The starting design was a 94-residue minibinder that sat against dTDP-4-dehydrorhamnose 3,5-epimerase from Gammaproteobacteria through its second helix, the following loop and its fourth helix. All structures and outcomes described here were predicted computationally, and none was tested by experiment.

Target sequence: MQLKCDEKPIKGVVEILSPRLGDARGSFSRWFCAEQLCPHIENLSFRQMNHSENFLKGTVRGLHYQLGPQREYKIVRCIRGIVSDVVVDLRKTSDTFLQHTTVVLCAAKNNALIIPPGCAHGFQVLEHDSQLLYLHTADYLPNYEGGVHPNDPKLNIQWPLPITEISVRDNGLPKLPGYFKGLSL

Starting design: MGLKDFKDFRDFKNFKGSEGEKKAIRKALRLLFKAFSAPSEEEYREYMRYFKIVIKEGEKFLDDEDIRADLRVAKILQEQDKEGYKRQKKKKKQ

Folding the sequences together gives this model.
Amino acid sequence: MQLKCDEKPIKGVVEILSPRLGDARGSFSRWFCAEQLCPHIENLSFRQMNHSENFLKGTVRGLHYQLGPQREYKIVRCIRGIVSDVVVDLRKTSDTFLQHTTVVLCAAKNNALIIPPGCAHGFQVLEHDSQLLYLHTADYLPNYEGGVHPNDPKLNIQWPLPITEISVRDNGLPKLPGYFKGLSL
Amino acid sequence: MGLKDFKDFRDFKNFKGSEGEKKAIRKALRLLFKAFSAPSEEEYREYMRYFKIVIKEGEKFLDDEDIRADLRVAKILQEQDKEGYKRQKKKKKQ
């Protein structure tokens, strides 16, 4: 069973499609295979698996990143419902610096997204009760976390739906300053 | 997802009344969100034709917030699947 990897225009951002093998009883699909994914994730070693429950359609979470000594890759999969996942390239030396890409993550589509270090992640809930599964190559290191406001005018992210909810923490995230030079990895 | 999963969508035009049509469109949009896994050129073309039909029919009901939202999702997904298919096809020719 072969995972299908689609490299996005932002280097290191990769969409994974997991085929379903099914019959009358249900289905089987592979979400992770170290051998197939190691070309896309440096030093592949996951340290955390996290589950995100999102009840209200239109909710936005993000935009979040983490730097520090543990270079964080994420794999993000929608295991119930639908979200619009946004990845923003904050890497100082990248050819796609300050560009973003949007990928619809959908349980029925059975896709996931690899997000490399130096990229910020956020999403909008497109269906009530959408759930995400995260695999992280880093521990949570609060002193190295950062973020950008989801409505930052420099990024100009076009959320598919009206925003219905943002946490106090996320609504307090900074907008990029005019002199923002990017993140050094 | 194969071609047989899309056969019921051709029947949604037979629904009577605007509320019946809205229900059929929402059901069709939910089936659209299933994983794309067409291995053949014919299956890909039918999948893309299905997107086109459902989006066109749904655009008659932009006053409905749920249909409007689902159409935005469907248009984004259609474009992403189109671009992904083009990239995979170029890799095979190299």

On the binder's second helix, Arg30 formed a salt bridge with target Glu127, and Phe33 lay against target Ile82. The backbones of binder Phe33 and Ala35 hydrogen-bonded to those of target Lys109 and Ala108, respectively. On the fourth helix, Val73, Ile76 and Leu77 covered a nonpolar target patch of Val104, Leu126 and Pro160, while binder Gln80 hydrogen-bonded to the target strand backbone at Thr102 and Val104. Binder Asp66, Asp81 and Arg87 paired with target Lys57, Lys109 and Asp6, respectively.

The first variant changed Ala69 to Glu, Gln78 to Lys and Gln80 to Lys, all on the fourth helix. Predicted affinity decreased, and the variant was dropped. It could not be placed reliably on the target. Of the three original residues only Gln80 had made substantial contacts, so losing its hydrogen bonds was a plausible cause, though not an isolated one.

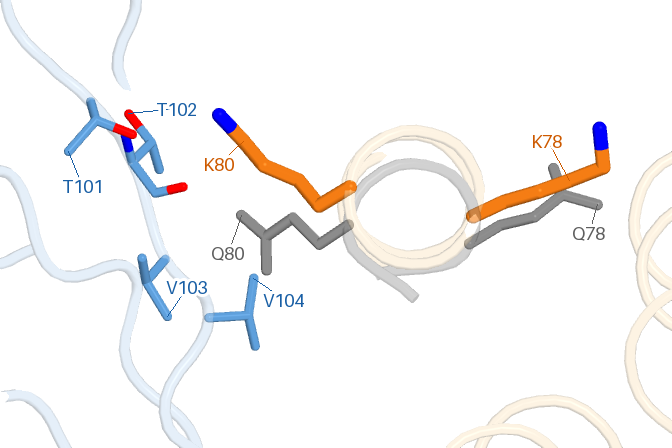
Gln80 to Lys and Gln78 to Lys are overlaid on the earlier pose near target Thr102, Val103 and Val104, with old side chains gray, new ones orange and target residues blue. These views use one predicted model apiece and draw its polar contacts as dashes; some don't hold up in repeat predictions, and the text doesn't count them.

Changing Ala35 to Met in the loop left predicted affinity about the same, so Ala35 stayed. Methionine only grazed target Lys109 and lacked the backbone bond to target Ala108, and the salt bridge from binder Asp66 disappeared. New contacts from binder Arg87 and Lys91 to target Asp6 and Cys5 may have offset these losses.

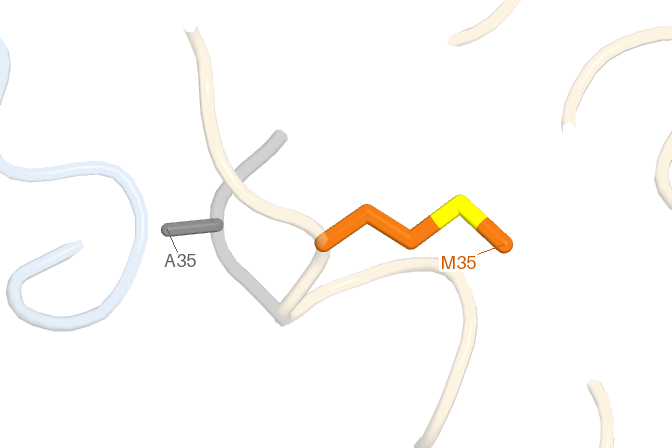
Ala35 to Met is shown with the old binder overlaid on the new pose.

Pro39 to Asp, also in the loop, was predicted to strengthen binding and was carried forward. Neither residue made a steady contact with the target, so the contacts did not explain the gain.

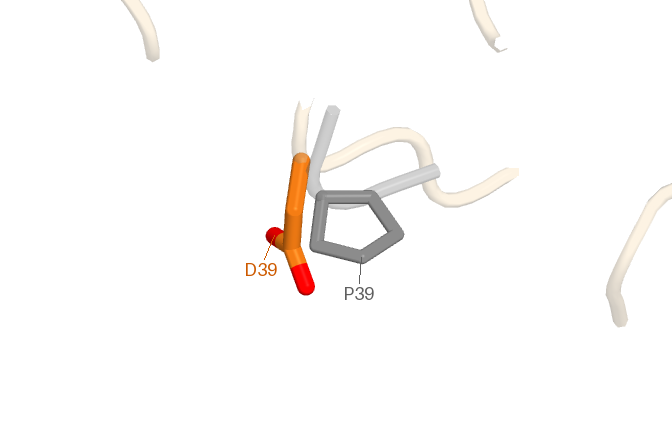
Pro39 to Asp is shown with the old binder overlaid on the new pose.

Leu31 to Gln, Lys34 to Phe and Gln80 to Asp together were predicted to weaken binding greatly, and no reliable pose emerged. In the best design so far, Leu31 made no steady contact and Lys34 only brushed the target, whereas Gln80 hydrogen-bonded to target Glu15 and the backbone of target Val104. Aspartate is shorter, lacks the amide donor and would bring negative charge toward that glutamate, which may have contributed.

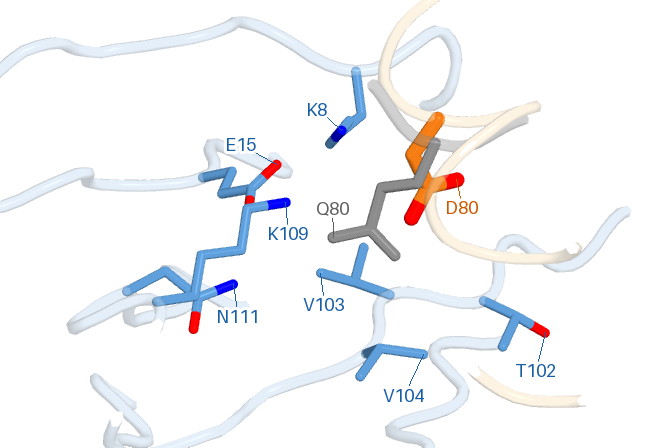
Gln80 to Asp is shown with target residues including Glu15, Val103 and Val104.

Glu19 to Lys, on the second helix, made no appreciable difference to predicted affinity and was not kept. Neither side chain engaged the target, which probably explained why the charge reversal was tolerated.

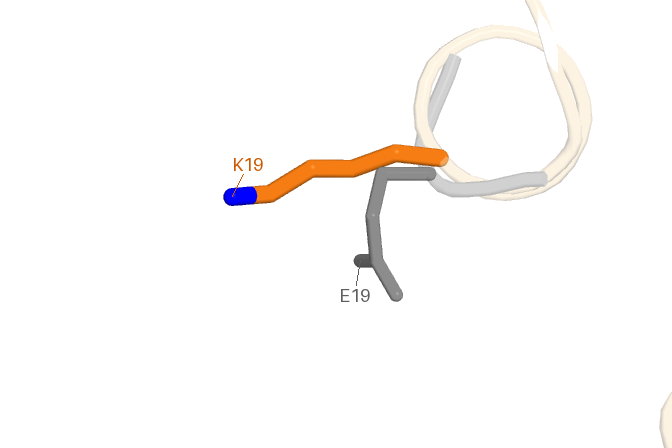
Glu19 to Lys is shown with the old binder overlaid on the new pose.

With Lys34 to Leu, Leu77 to Ala and Gln80 to Leu, predicted affinity decreased sharply, and the binder's placement became uncertain. Leu77 had rested against target Val104 and Lys109, a surface that alanine is probably too small to cover, and a leucine side chain at position 80 cannot form hydrogen bonds. The variant did not separate these effects.

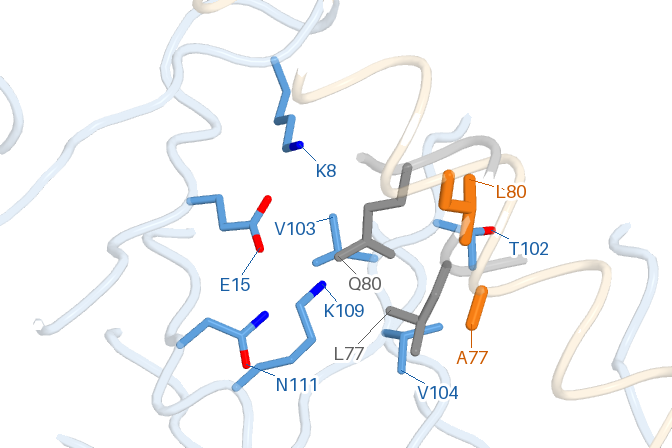
Gln80 to Leu and Leu77 to Ala are shown with target residues including Glu15, Val104 and Lys109.

Ala69 to Asn, on the fourth helix, was predicted to improve binding and joined Asp39 in the best design so far. Alanine had only skimmed target Lys57 and Leu161, but the asparagine hydrogen-bonded to the backbone of target Leu126. Binder Glu65 also gained a salt bridge with target Lys57, and binder Arg72 settled against target Leu161. A short amide seemed well suited to reaching the backbone of this target loop.

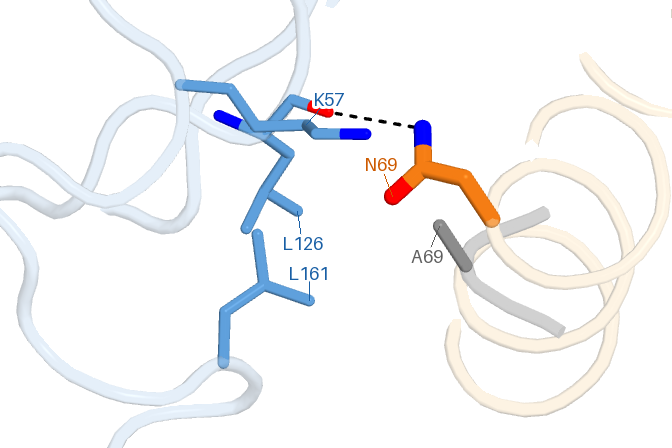
Ala69 to Asn is shown with target Lys57, Leu126 and Leu161.

Arg30 to Pro was predicted to impair binding severely, leaving no dependable pose. The change removed the charge that had paired with target Glu127. Proline also lacks the backbone NH that a helix needs, so the lost salt bridge, a distorted second helix or both could have been responsible.

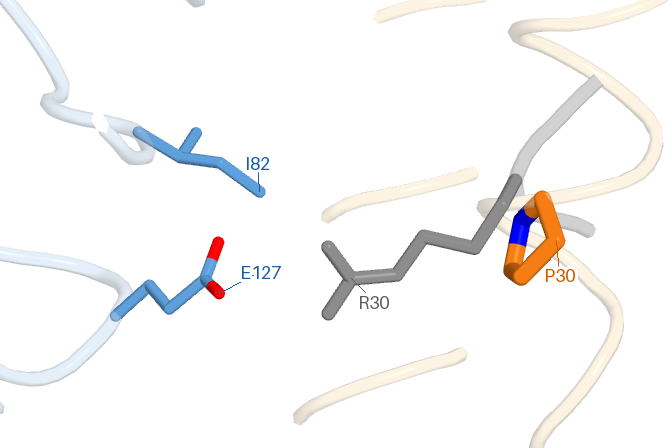
Arg30 to Pro is shown with target Ile82 and Glu127.

The next variant combined Glu65 to Asp, Arg72 to Ala and Ile76 to Val, and predicted affinity decreased. All three shortened side chains on the fourth helix. Asp65 no longer paired with target Lys57, and Ala72 hardly reached target Pro160 and Leu161, where arginine had made close contact and a hydrogen bond to the backbone. Val76 kept its neighbours, but binder Asn69 lost its hydrogen bond. Reach appeared to matter along this stretch, though no single change could be blamed.

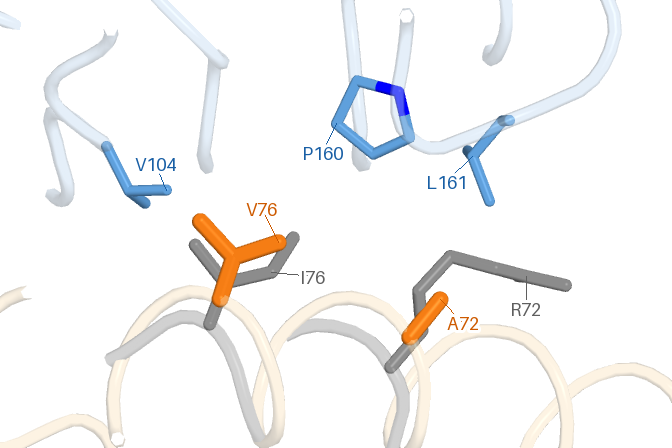
Ile76 to Val and Arg72 to Ala are shown with target Val104, Pro160 and Leu161.

Gln80 to Leu, on its own, was predicted to weaken binding greatly, and the binder could not be placed with confidence. Glutamine had lain against target Val103 and Val104 while hydrogen-bonding to target Glu15 and the strand backbone. Leucine offers similar bulk without the polar group, which suggested that the amide mattered. This fitted the poor showing of every earlier variant that replaced Gln80.

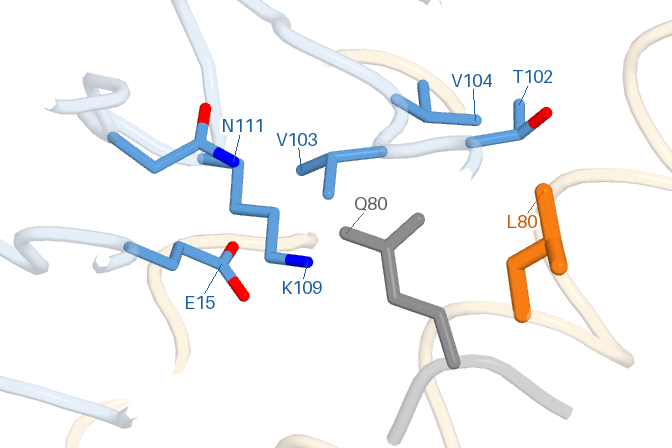
Gln80 to Leu is shown with target residues including Glu15, Val103 and Val104.

Phe36 to Gly, Ser37 to Leu and Ile76 to Leu brought a large increase in predicted affinity, and all three were carried forward. Serine had scarcely touched target Lys4, whereas Leu37 lay against it and formed a backbone hydrogen bond to it. Gly36 lightly touched target Leu17 and Lys109, where phenylalanine had made no steady contact, and Leu76 covered target Val104 and Pro160 as before. Binder Asp39 now paired with target Lys4, and binder Lys34 and Ala35 gained contacts with target Ala108 and Lys109. The new contacts clustered around the loop, perhaps helped by glycine's flexibility, but no change was tested alone.

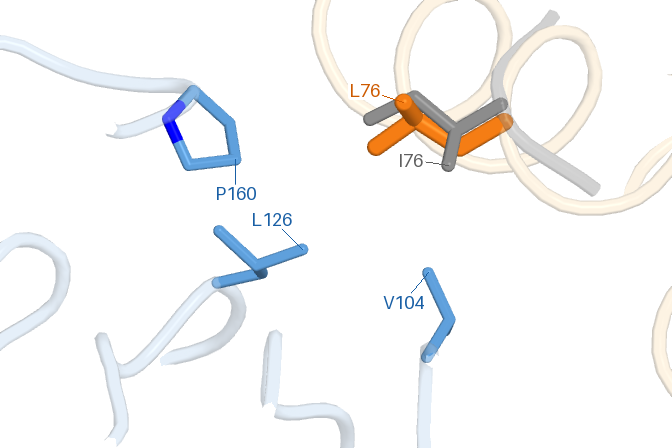
Ile76 to Leu is shown with target Val104, Leu126 and Pro160.

Lys34 to Trp, Leu37 to Ser and Arg72 to Phe were together predicted to impair binding severely. Trp34 lay against target Arg20 instead of Ala108, and Ser37 gave up the close contact and backbone bond with target Lys4. Phe72 still covered target Pro160 and Leu161, although binder Asn69 lost its hydrogen bond. The result was consistent with a role for Leu37 without establishing one.

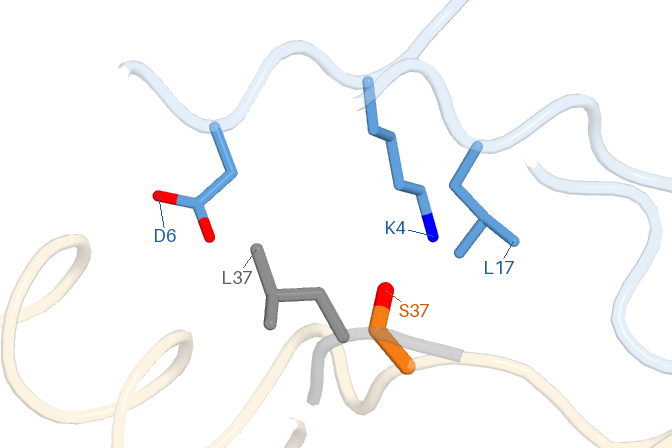
Leu37 to Ser is shown with target Lys4, Asp6 and Leu17.

After Phe33 to Gln, Lys34 to Leu and Arg87 to Ser, predicted affinity decreased. Gln33 touched target Cys106 in place of phenylalanine's contacts with target Ile82 and Lys109, and Ser87 lost the salt bridge with target Asp6. Leu34 still rested on target Ala108, so the missing ring and the missing ion pair were the likelier causes.

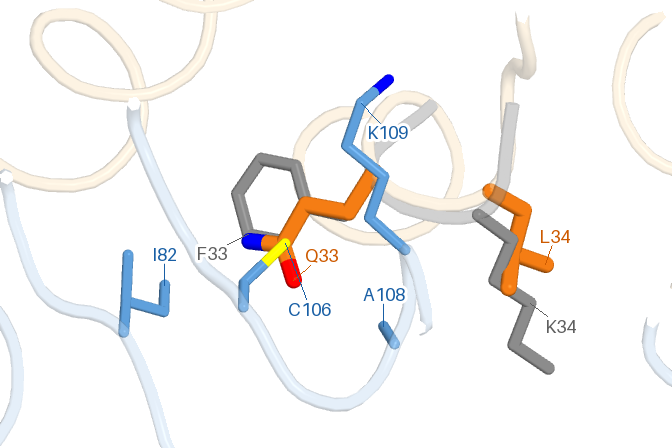
Phe33 to Gln and Lys34 to Leu are shown with target Ile82, Cys106, Ala108 and Lys109.

A variant carrying Arg30 to Ile, Asn69 to Phe and Arg87 to Ser was predicted to weaken binding greatly. Each change removed a polar contact, with target Glu127, the Leu126 backbone and Asp6 respectively, and the new side chains touched the target lightly at most. Binder Phe33, Glu65 and Arg72 also lost contacts, suggesting a wider loosening of the interface.

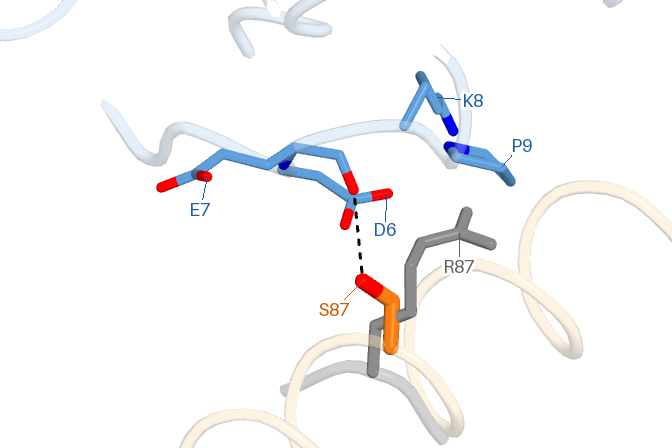
Arg87 to Ser is shown with target Asp6, Glu7, Lys8 and Pro9.

With Lys7 to Arg, Lys34 to Leu and Asp81 to Leu, predicted affinity decreased steeply. Position 7, on the first helix, stayed clear of steady contact, and Leu34 still met target Ala108. Leu81, however, could not replace aspartate's salt bridge with target Lys109, and binder Ala35 lost its hydrogen bond to the same lysine. Losing these two partners was the likeliest explanation, although the changes were not separated.

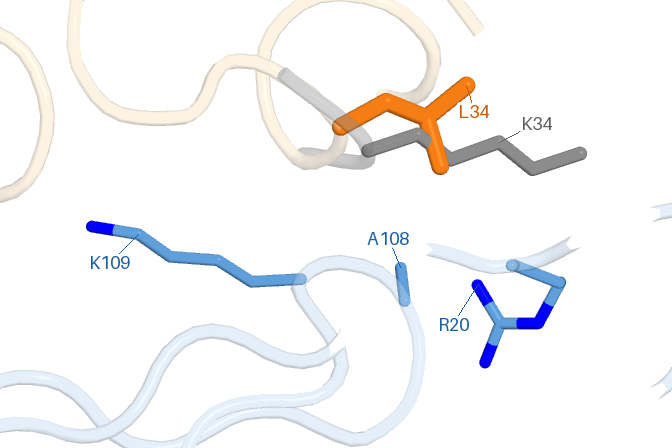
Lys34 to Leu is shown with target Arg20, Ala108 and Lys109.

Arg72 to Leu left predicted affinity essentially unchanged and was not adopted. Both side chains lay against target Pro160 and Leu161, which suggested that arginine served here mainly through its hydrocarbon stem.

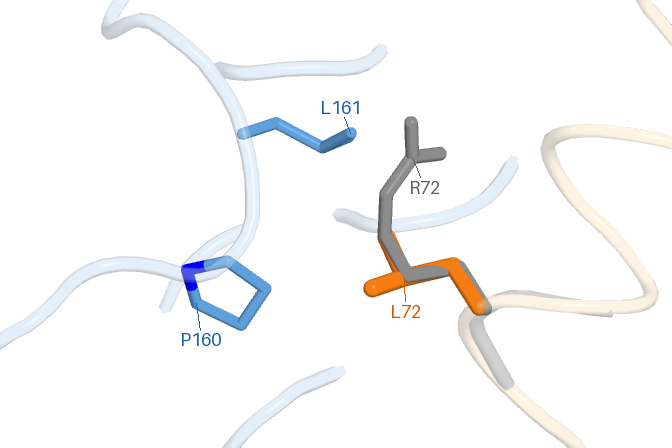
Arg72 to Leu is shown with target Pro160 and Leu161.

The best design overall carried Phe36 to Gly, Ser37 to Leu, Pro39 to Asp, Ala69 to Asn and Ile76 to Leu. Its interface was modelled with confidence, and its predicted affinity was far higher than that of the starting design.

Final design: MGLKDFKDFRDFKNFKGSEGEKKAIRKALRLLFKAGLADSEEEYREYMRYFKIVIKEGEKFLDDEDIRNDLRVAKLLQEQDKEGYKRQKKKKKQ

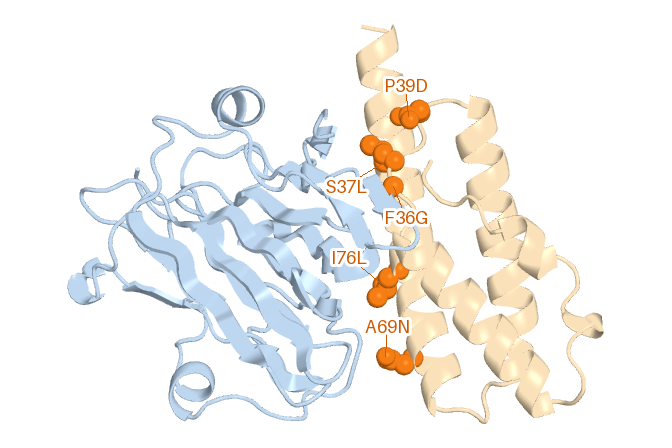
The final complex is shown with the target pale blue, the binder pale orange and the side chains that differ from the start as orange spheres.

The predictions favored a binder with nonpolar cover and well-placed amides along its fourth helix. Val73, Leu76 and Leu77 covered the target patch around Val104, Leu126 and Pro160, and position 72 accepted either arginine or leucine. Gln80 bonded to target Glu15 and the Val104 backbone, and Asn69 to the target Leu126 backbone; single changes supported both amides. The loop did best with Gly36, Leu37 and Asp39, the last two engaging target Lys4, while binder Phe33 supplied a ring against target Ile82.

Around this core, the predictions favored complementary charges, with binder Arg30, Glu65, Asp81 and Arg87 facing target Glu127, Lys57, Lys109 and Asp6, though this evidence came mostly from combined changes. They argued most directly against leucine at position 80 and proline at position 30, and more tentatively against removing the salt bridges or shortening side chains that reached the target.